The target is Endonuclease VII, or possibly a single domain of it.

Target sequence: MIWTKDKLWELKELYENPFNNAKEIAEHFNMSVRELYNLAHRKGFVRGTYQEFGYQKCSTCKQILEANSDNFYINKNYKNGFGYECRPCARKRRMKKYYINKDVEK

Starting binder sequence: NSSGRLSERDRKMMRAMGLSDYDLAEVESDPELRGLVDEYEREAPSLNPEEKMRRLGYLVVRIRRIIRRRAQ

In silico complex, binder last:
């Protein structure tokens, strides 16, 4: 593939955005994932992280939410200061445990 | 003042992904950019959260590409 300035710019923007899947980026440019990583390494492109954008994925529902106290419980044992289960999922698990302890649910 | 086309959550995510408030306003007034958003809005209800975030990221890059090209 011939890499024009605009195509390379597009690849960089997609690649460095953590929300974009590397396999799908490679498919978009008609290349293998290995070729994508080799090109990115040669050009100095670095995969971004959700944390760099102020977001994280809930460990339970997999929803990507803003990493703040509104969405997650504070937990200083983690580098970003928040637990990885979102507040709604924690509440749902707590409610499910309540009903199980109160009566048998199968 | 866009009503019902993009959720406030989607707009917030698009800002986090690199669109300015000016860029978002231009989306509402530009037929090409509006068309890209309309395509997203048709697909978004059927996507799981991870797929939706990926499509939103792709949309943002397509919008930024057009705006960048026009500024040349």
């Amino acid at each position: 593939m011939i890499w024009t300035k605009d195509k390379l710019w597009e690849l960089k923007e997609l690649y460095e955005n953590p929300f974009n899947n590397a396999k799908e980026i490679a498919e978009h440019f008609n290349m293998s994932v290995r070729e994508l990583y080799n090109l990115a390494h040669r050009k100095g492109f670095v995969r971004g992280t959700y944390q760099e954008f102020g977001y994280q994925k809930c460990s339970t529902c997999k929803q990507i939410l803003e990493a703040n106290s509104d969405n997650f419980y504070i937990n200083k044992n983690y580098k970003n200061g928040f637990g990885y289960e979102c507040r709604p999922c924690a509440r749902k698990r707590r409610m499910k445990k309540y009903y199980i302890n109160k009566d048998v649910e199968k | 003042n866009s009503s019902g086309r993009l959720s406030e959550r989607d707009r917030k995510m698009m800002r986090a992904m690199g669109l300015s408030d000016y860029d978002l306003a231009e989306v509402e007034s530009d037929p090409e950019l509006r068309g890209l958003v309309d395509e997203y809005e048709r697909e978004a209800p059927s996507l799981n959260p991870e797929e939706k975030m990926r499509r939103l990221g792709y949309l943002v890059v397509r919008i930024r590409r057009i705006i960048r090209r026009r500024a040349q």

All structures and effects described here come from computation, not from experiment.

The first variant carries Y58L, which replaces an aromatic ring in the binder's fourth helix with a smaller, branched side chain. The starting design is the incumbent, and because the model cannot place it reliably on the target, Y58 has no known partners. By the calculation, Y58L appears to compromise binding. The variant's placement is equally uncertain, so no contact explains the loss.

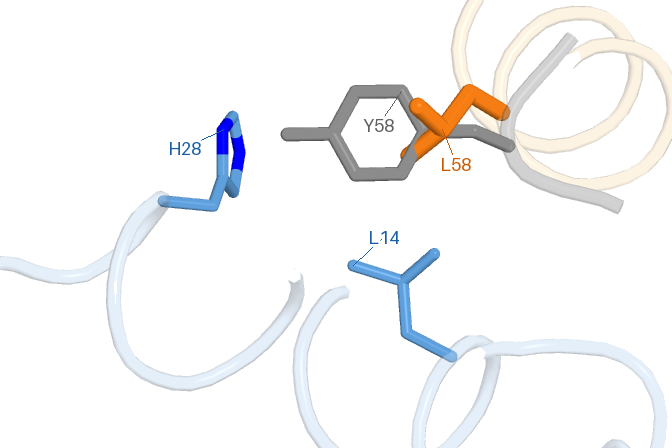
Y58L is shown near target L14 and H28, with the old side chain in gray, the new one in orange and target residues in blue. The close-ups each come from a single predicted structure, whose polar contacts are dashed; the description keeps to bonds found in a majority of the models.

R68W exchanges a positive charge near the end of the same helix for a large aromatic ring. The arginine has no established contacts. R68W is expected to weaken binding and is not kept. Tryptophan offers a broad surface for burial, but here it yields no well-defined complex.

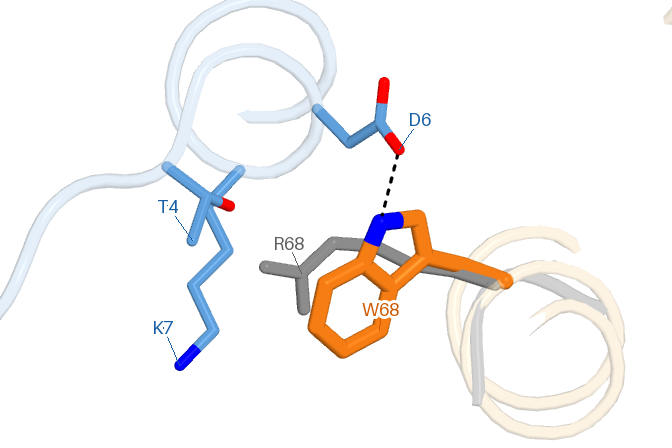
R68W is shown with target T4, D6 and K7, the old binder laid onto the new pose.

R9M and R64Q together remove charges from the binder's first and fourth helices, at positions whose partners are undetermined. When this variant is set against the incumbent, its predicted binding is inferior. The binding mode remains unresolved, and the loss cannot be assigned to either mutation.

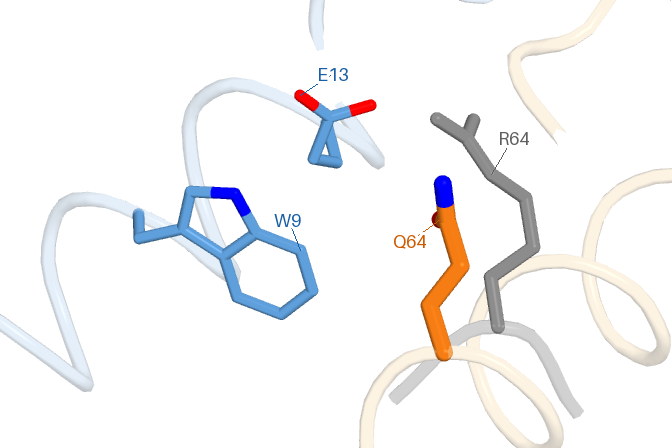
R64Q is shown with target W9 and E13.

R64E reverses the charge of one of those arginines, still without a known partner, and leaves R9 intact. Under R64E, the modelled interface becomes weaker. Both variants that remove the positive charge at 64 have fared worse, which suggests that the charge is useful, although no dependable structure supports the inference.

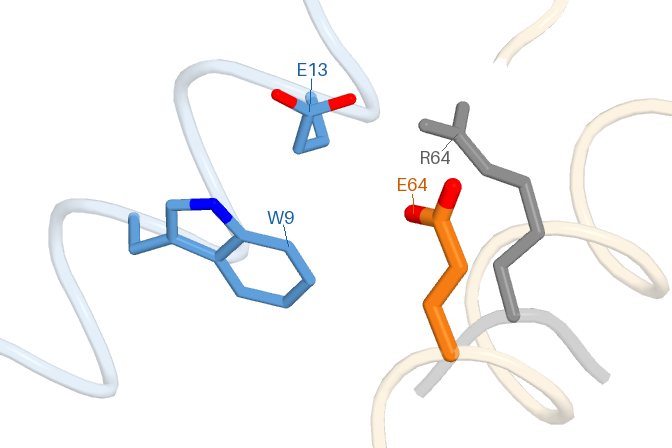
R64E is shown with target W9 and E13.

Q72K puts a positively charged side chain on the binder's C-terminal residue, a loop glutamine with no assignable contacts. For the binder carrying Q72K, the predicted association is on par with the incumbent's. Its position on the target is still unsettled, and the glutamine stays.

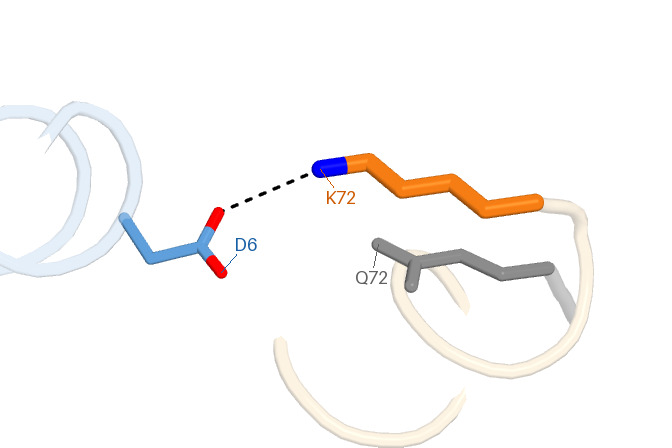
Q72K is shown with target D6.

R54K keeps a positive charge in the fourth helix but exchanges the flat guanidinium group for a compact amine. What R54 touches is unknown at this stage. The computed effect on binding is unfavorable. Lysine has fewer ways to donate hydrogen bonds, but without a trustworthy complex the cause remains open.

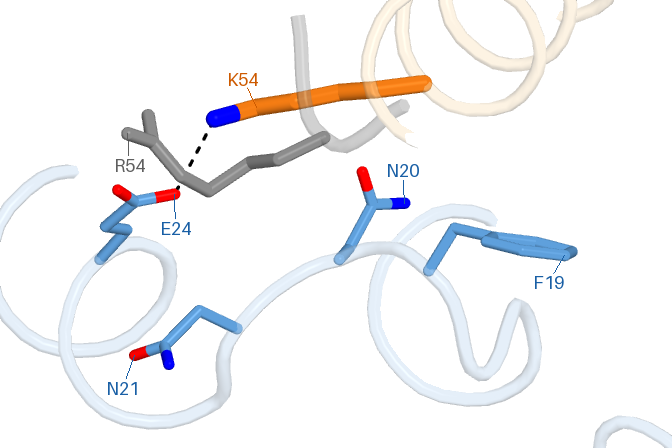
R54K is shown with target F19, N20, N21 and E24.

R9L and Y58N make a charged position in the first helix hydrophobic and an aromatic position in the fourth small and polar. Neither original residue has defined partners. In the model, the pair appears to compromise binding, and again no clear complex emerges. Both variants that give up the ring at 58 have now lost ground, though the accompanying R9L clouds this comparison.

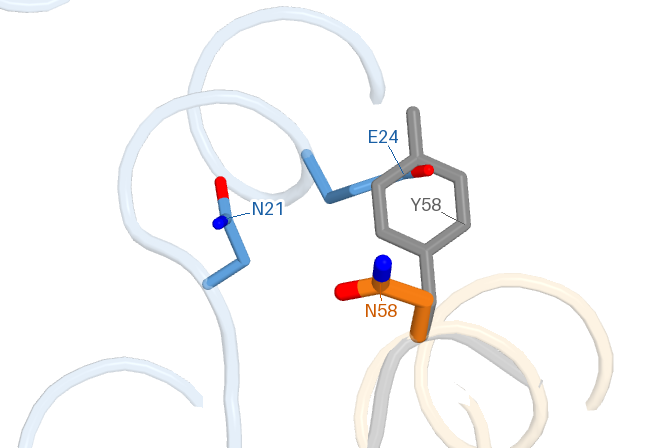
Y58N is shown with target N21 and E24, the old binder laid onto the new pose.

V61T replaces a methyl group with a hydroxyl in the fourth helix, preserving the shape of a valine whose surroundings on the target are unknown. V61T is expected to leave binding as it is. With neither design reliably docked, the tie says little about what this position prefers, and valine is retained.

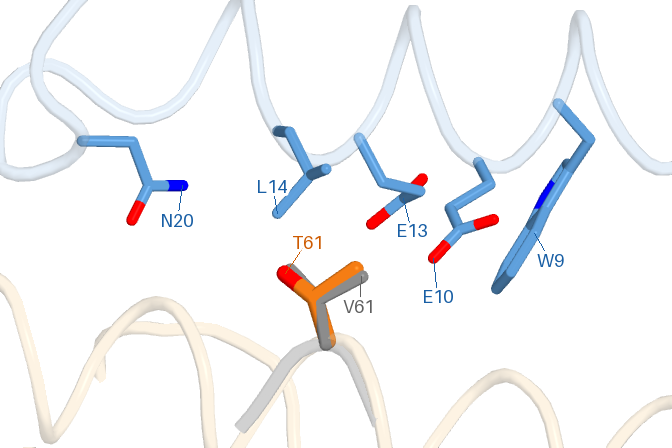
V61T is shown with target W9, E10, E13, L14 and N20.

K12Y substitutes an aromatic ring for a lysine in the first helix that has no identified contacts. Compared with the incumbent, the variant is indistinguishable in predicted binding. It finds no definite place on the target, and the starting design remains the incumbent.

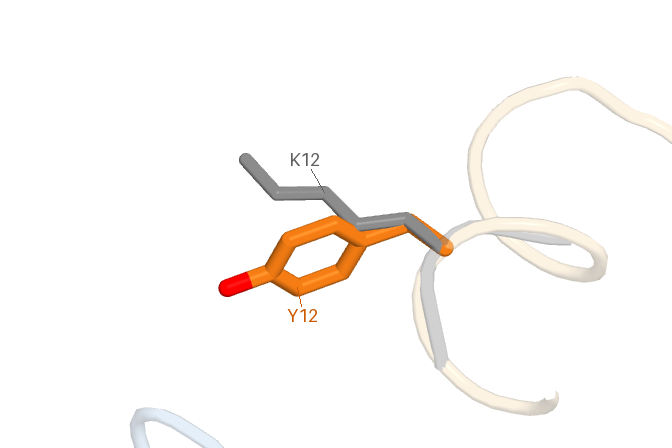
K12Y is shown with the old binder laid onto the new pose and no target residue near enough to draw.

M53L and Y58W alter the fourth helix together, exchanging a flexible methionine for a branched leucine and tyrosine for a larger ring system. Neither old residue has established contacts. Under these mutations, the predicted interface becomes far stronger, and the variant becomes the incumbent.

The model now settles on a binding mode. Binder L53 rests against target F19, in a loop, and Y55, in a strand. Binder W58 lies against L14, E24, I25 and H28, all in target helices. A plausible reading is that the indole covers a partly hydrophobic patch more fully than tyrosine, leucine or asparagine can, while L53 supplies a second nonpolar anchor against the aromatic rings. The mutations arrive together, however, so neither can be given the credit alone.

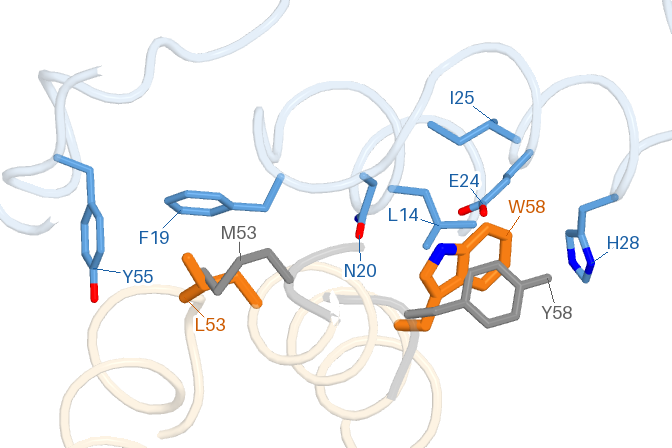
Y58W and M53L are shown with target L14, F19, N20, E24, I25, H28 and Y55.

L53F and R54S change neighboring residues of this incumbent, in which L53 touches target F19 and Y55 and R54 forms a salt bridge with target E24. For the binder carrying both, the computed association is about level with the incumbent's, and neither is adopted. The new phenylalanine meets the same rings as leucine did, while S54 gives up the salt bridge and hydrogen-bonds to the backbone of target F19. Position 53 seems to accept either hydrophobic shape, although opposing effects of the two mutations could be cancelling.

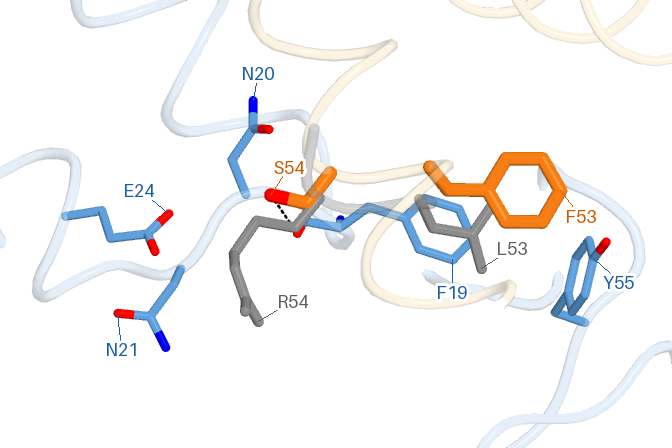
R54S and L53F are shown with target F19, N20, N21, E24 and Y55.

R65L removes a charge farther along the fourth helix, where the arginine lies against target W9 and E10 and forms a salt bridge with E10. The predicted effect on binding is favorable, and R65L joins M53L and Y58W in the incumbent. Leucine cannot make the salt bridge, but it keeps contact with W9 and E10 and also touches target D6. Binder Q72 gains a hydrogen bond to D6 as well.

An exposed salt bridge often contributes little, because both charges are already well served by water. Leucine suits a helix and offers a compact nonpolar surface to the target's tryptophan, which probably outweighs the lost ion pair. The new bond at Q72 may mean that the end of the binder also seats better.

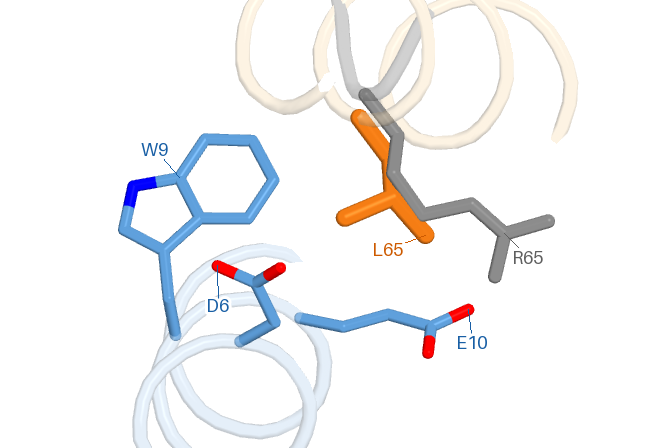
R65L is shown with target D6, W9 and E10.

G57N and R64K both fall in the fourth helix. G57 only grazes target L14, N17 and N20, whereas R64 leans on target W9 and forms a salt bridge with E13. By the calculation, the pair appears to compromise binding severely, and it is discarded.

K64 preserves both of the arginine's interactions. N57 presses against target N17 and N20 and hydrogen-bonds to N20. Around it the interface rearranges: binder R54 now touches F19 and N20, and W58 hydrogen-bonds to N20, but binder M17 loses its contact with target F53. Glycine may allow the helix to approach the target's loop closely, so that an added side chain shifts the binder out of its preferred position. That makes G57N the likelier cause, though it is not tested alone. New hydrogen bonds evidently do not guarantee a better predicted fit.

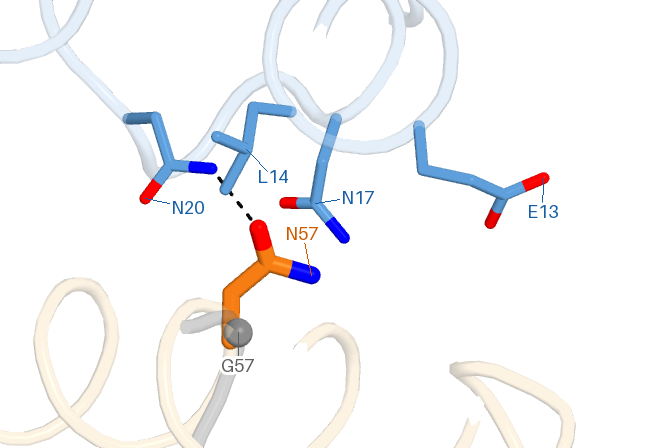
G57N is shown with target E13, L14, N17 and N20.

R54S is now made by itself, removing the arginine that pairs with target E24. R54S is expected to leave binding essentially unchanged, and the incumbent keeps R54. As before, serine hydrogen-bonds to the backbone of target F19. Either this bond compensates for the salt bridge or neither contributes much. The tie also suggests that L53F was close to neutral in the earlier pair. Neither explanation accounts for the loss with R54K, which was made before the binder had a defined position.

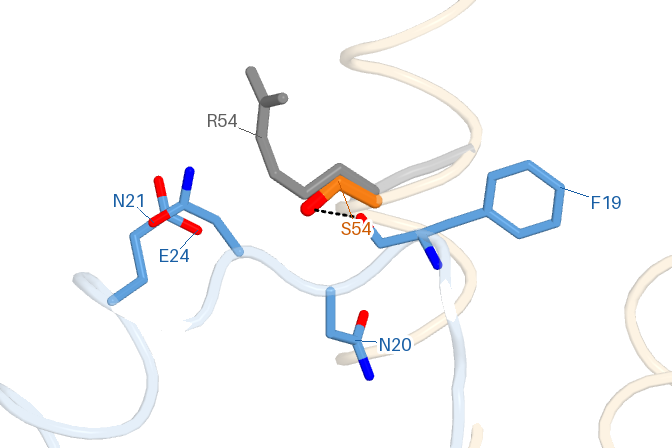
R54S is shown with target F19, N20, N21 and E24.

R9L and L65I act at opposite ends of the interface. Binder R9 forms a salt bridge with E66 in a target strand, and L65 contacts target D6, W9 and E10. Set against the incumbent, this variant shows inferior predicted binding and is not kept.

L9 merely brushes target Y55, with no charge to offer E66. I65 still meets W9 and E10 but no longer reaches D6, and binder R69 loses its salt bridge to D6. Binder M13 gains contact with target F19, which is not enough to compensate. Isoleucine branches closer to the backbone than leucine and may fit this helical site less well. The loss could equally lie at position 9, since every variant lacking R9 has fared worse, though each carried a second mutation.

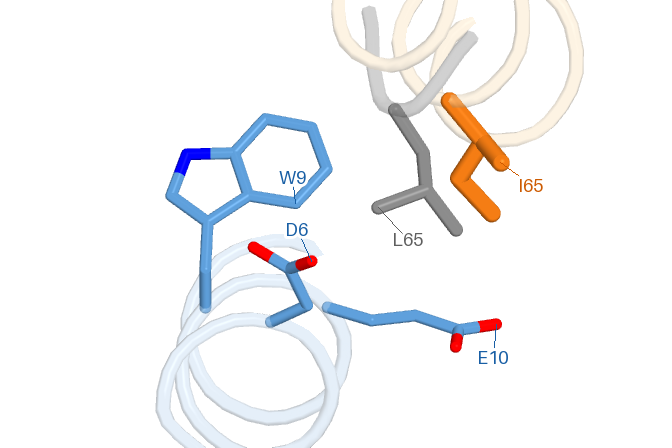
L65I is shown with target D6, W9 and E10.

P49E places an acidic side chain at the start of the fourth helix, where proline makes no persistent contact with the target. Under P49E, the modelled interface becomes neither stronger nor weaker, so proline stays. E49 lies against target Y55 and forms a hydrogen bond with it. At the edge of the interface, such a bond may only repay the cost of restraining a flexible side chain and displacing its water.

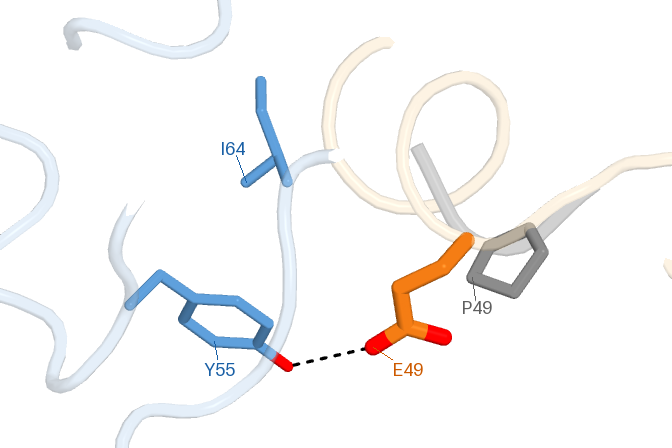
P49E is shown with target Y55 and I64.

The best design overall carries M53L, Y58W and R65L. Its predicted binding is far better than that of the starting design, and its interface is modelled with confidence.

Final binder sequence: NSSGRLSERDRKMMRAMGLSDYDLAEVESDPELRGLVDEYEREAPSLNPEEKLRRLGWLVVRIRLIIRRRAQ

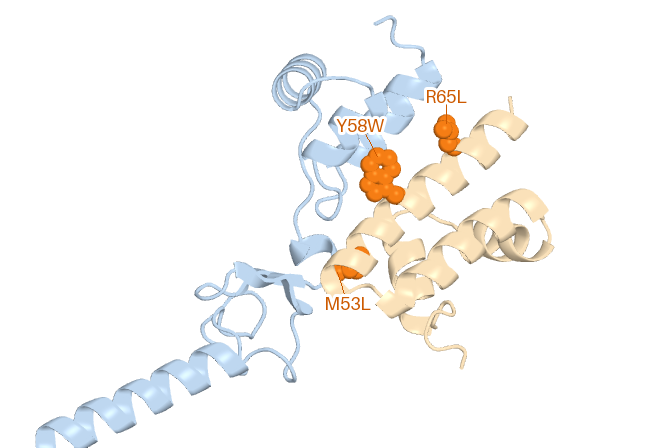
The final complex is shown with the target in pale blue, the binder in pale orange and the side chains that differ from the start as orange spheres.

For this target, the predictions favor a binder helix that presents a row of hydrophobic side chains. Tryptophan at 58 covers target L14, I25 and H28 and both touches and hydrogen-bonds to E24. Leucine at 53, or apparently phenylalanine, meets F19 and Y55. V61 lies against E13 and L14, and leucine is preferred to arginine at 65, beside W9. Binder M13, A16 and M17 in the first helix extend this nonpolar surface over the target's aromatic F19, F53 and Y55, and binder E50 rests on target I64.

Around these contacts, the modelled binder answers the target's acidic residues with arginines: R9 pairs with E66, R54 and R55 with E24, R64 with E13, and R68 and R69 with D6, which also hydrogen-bonds to Q72. R64 and R68 additionally lie against W9. Not every salt bridge is needed, since serine serves about as well at 54 and glutamate at 49 adds no predicted benefit. The predictions argue against reversing the charge at 64 or placing tryptophan at 68, and against a smaller side chain at 58, although those mutations were made before a binding mode emerged. On the evidence of paired mutations, they also favor keeping arginine at 9, leucine over isoleucine at 65, and glycine at 57, where the helix passes close to the target's loop.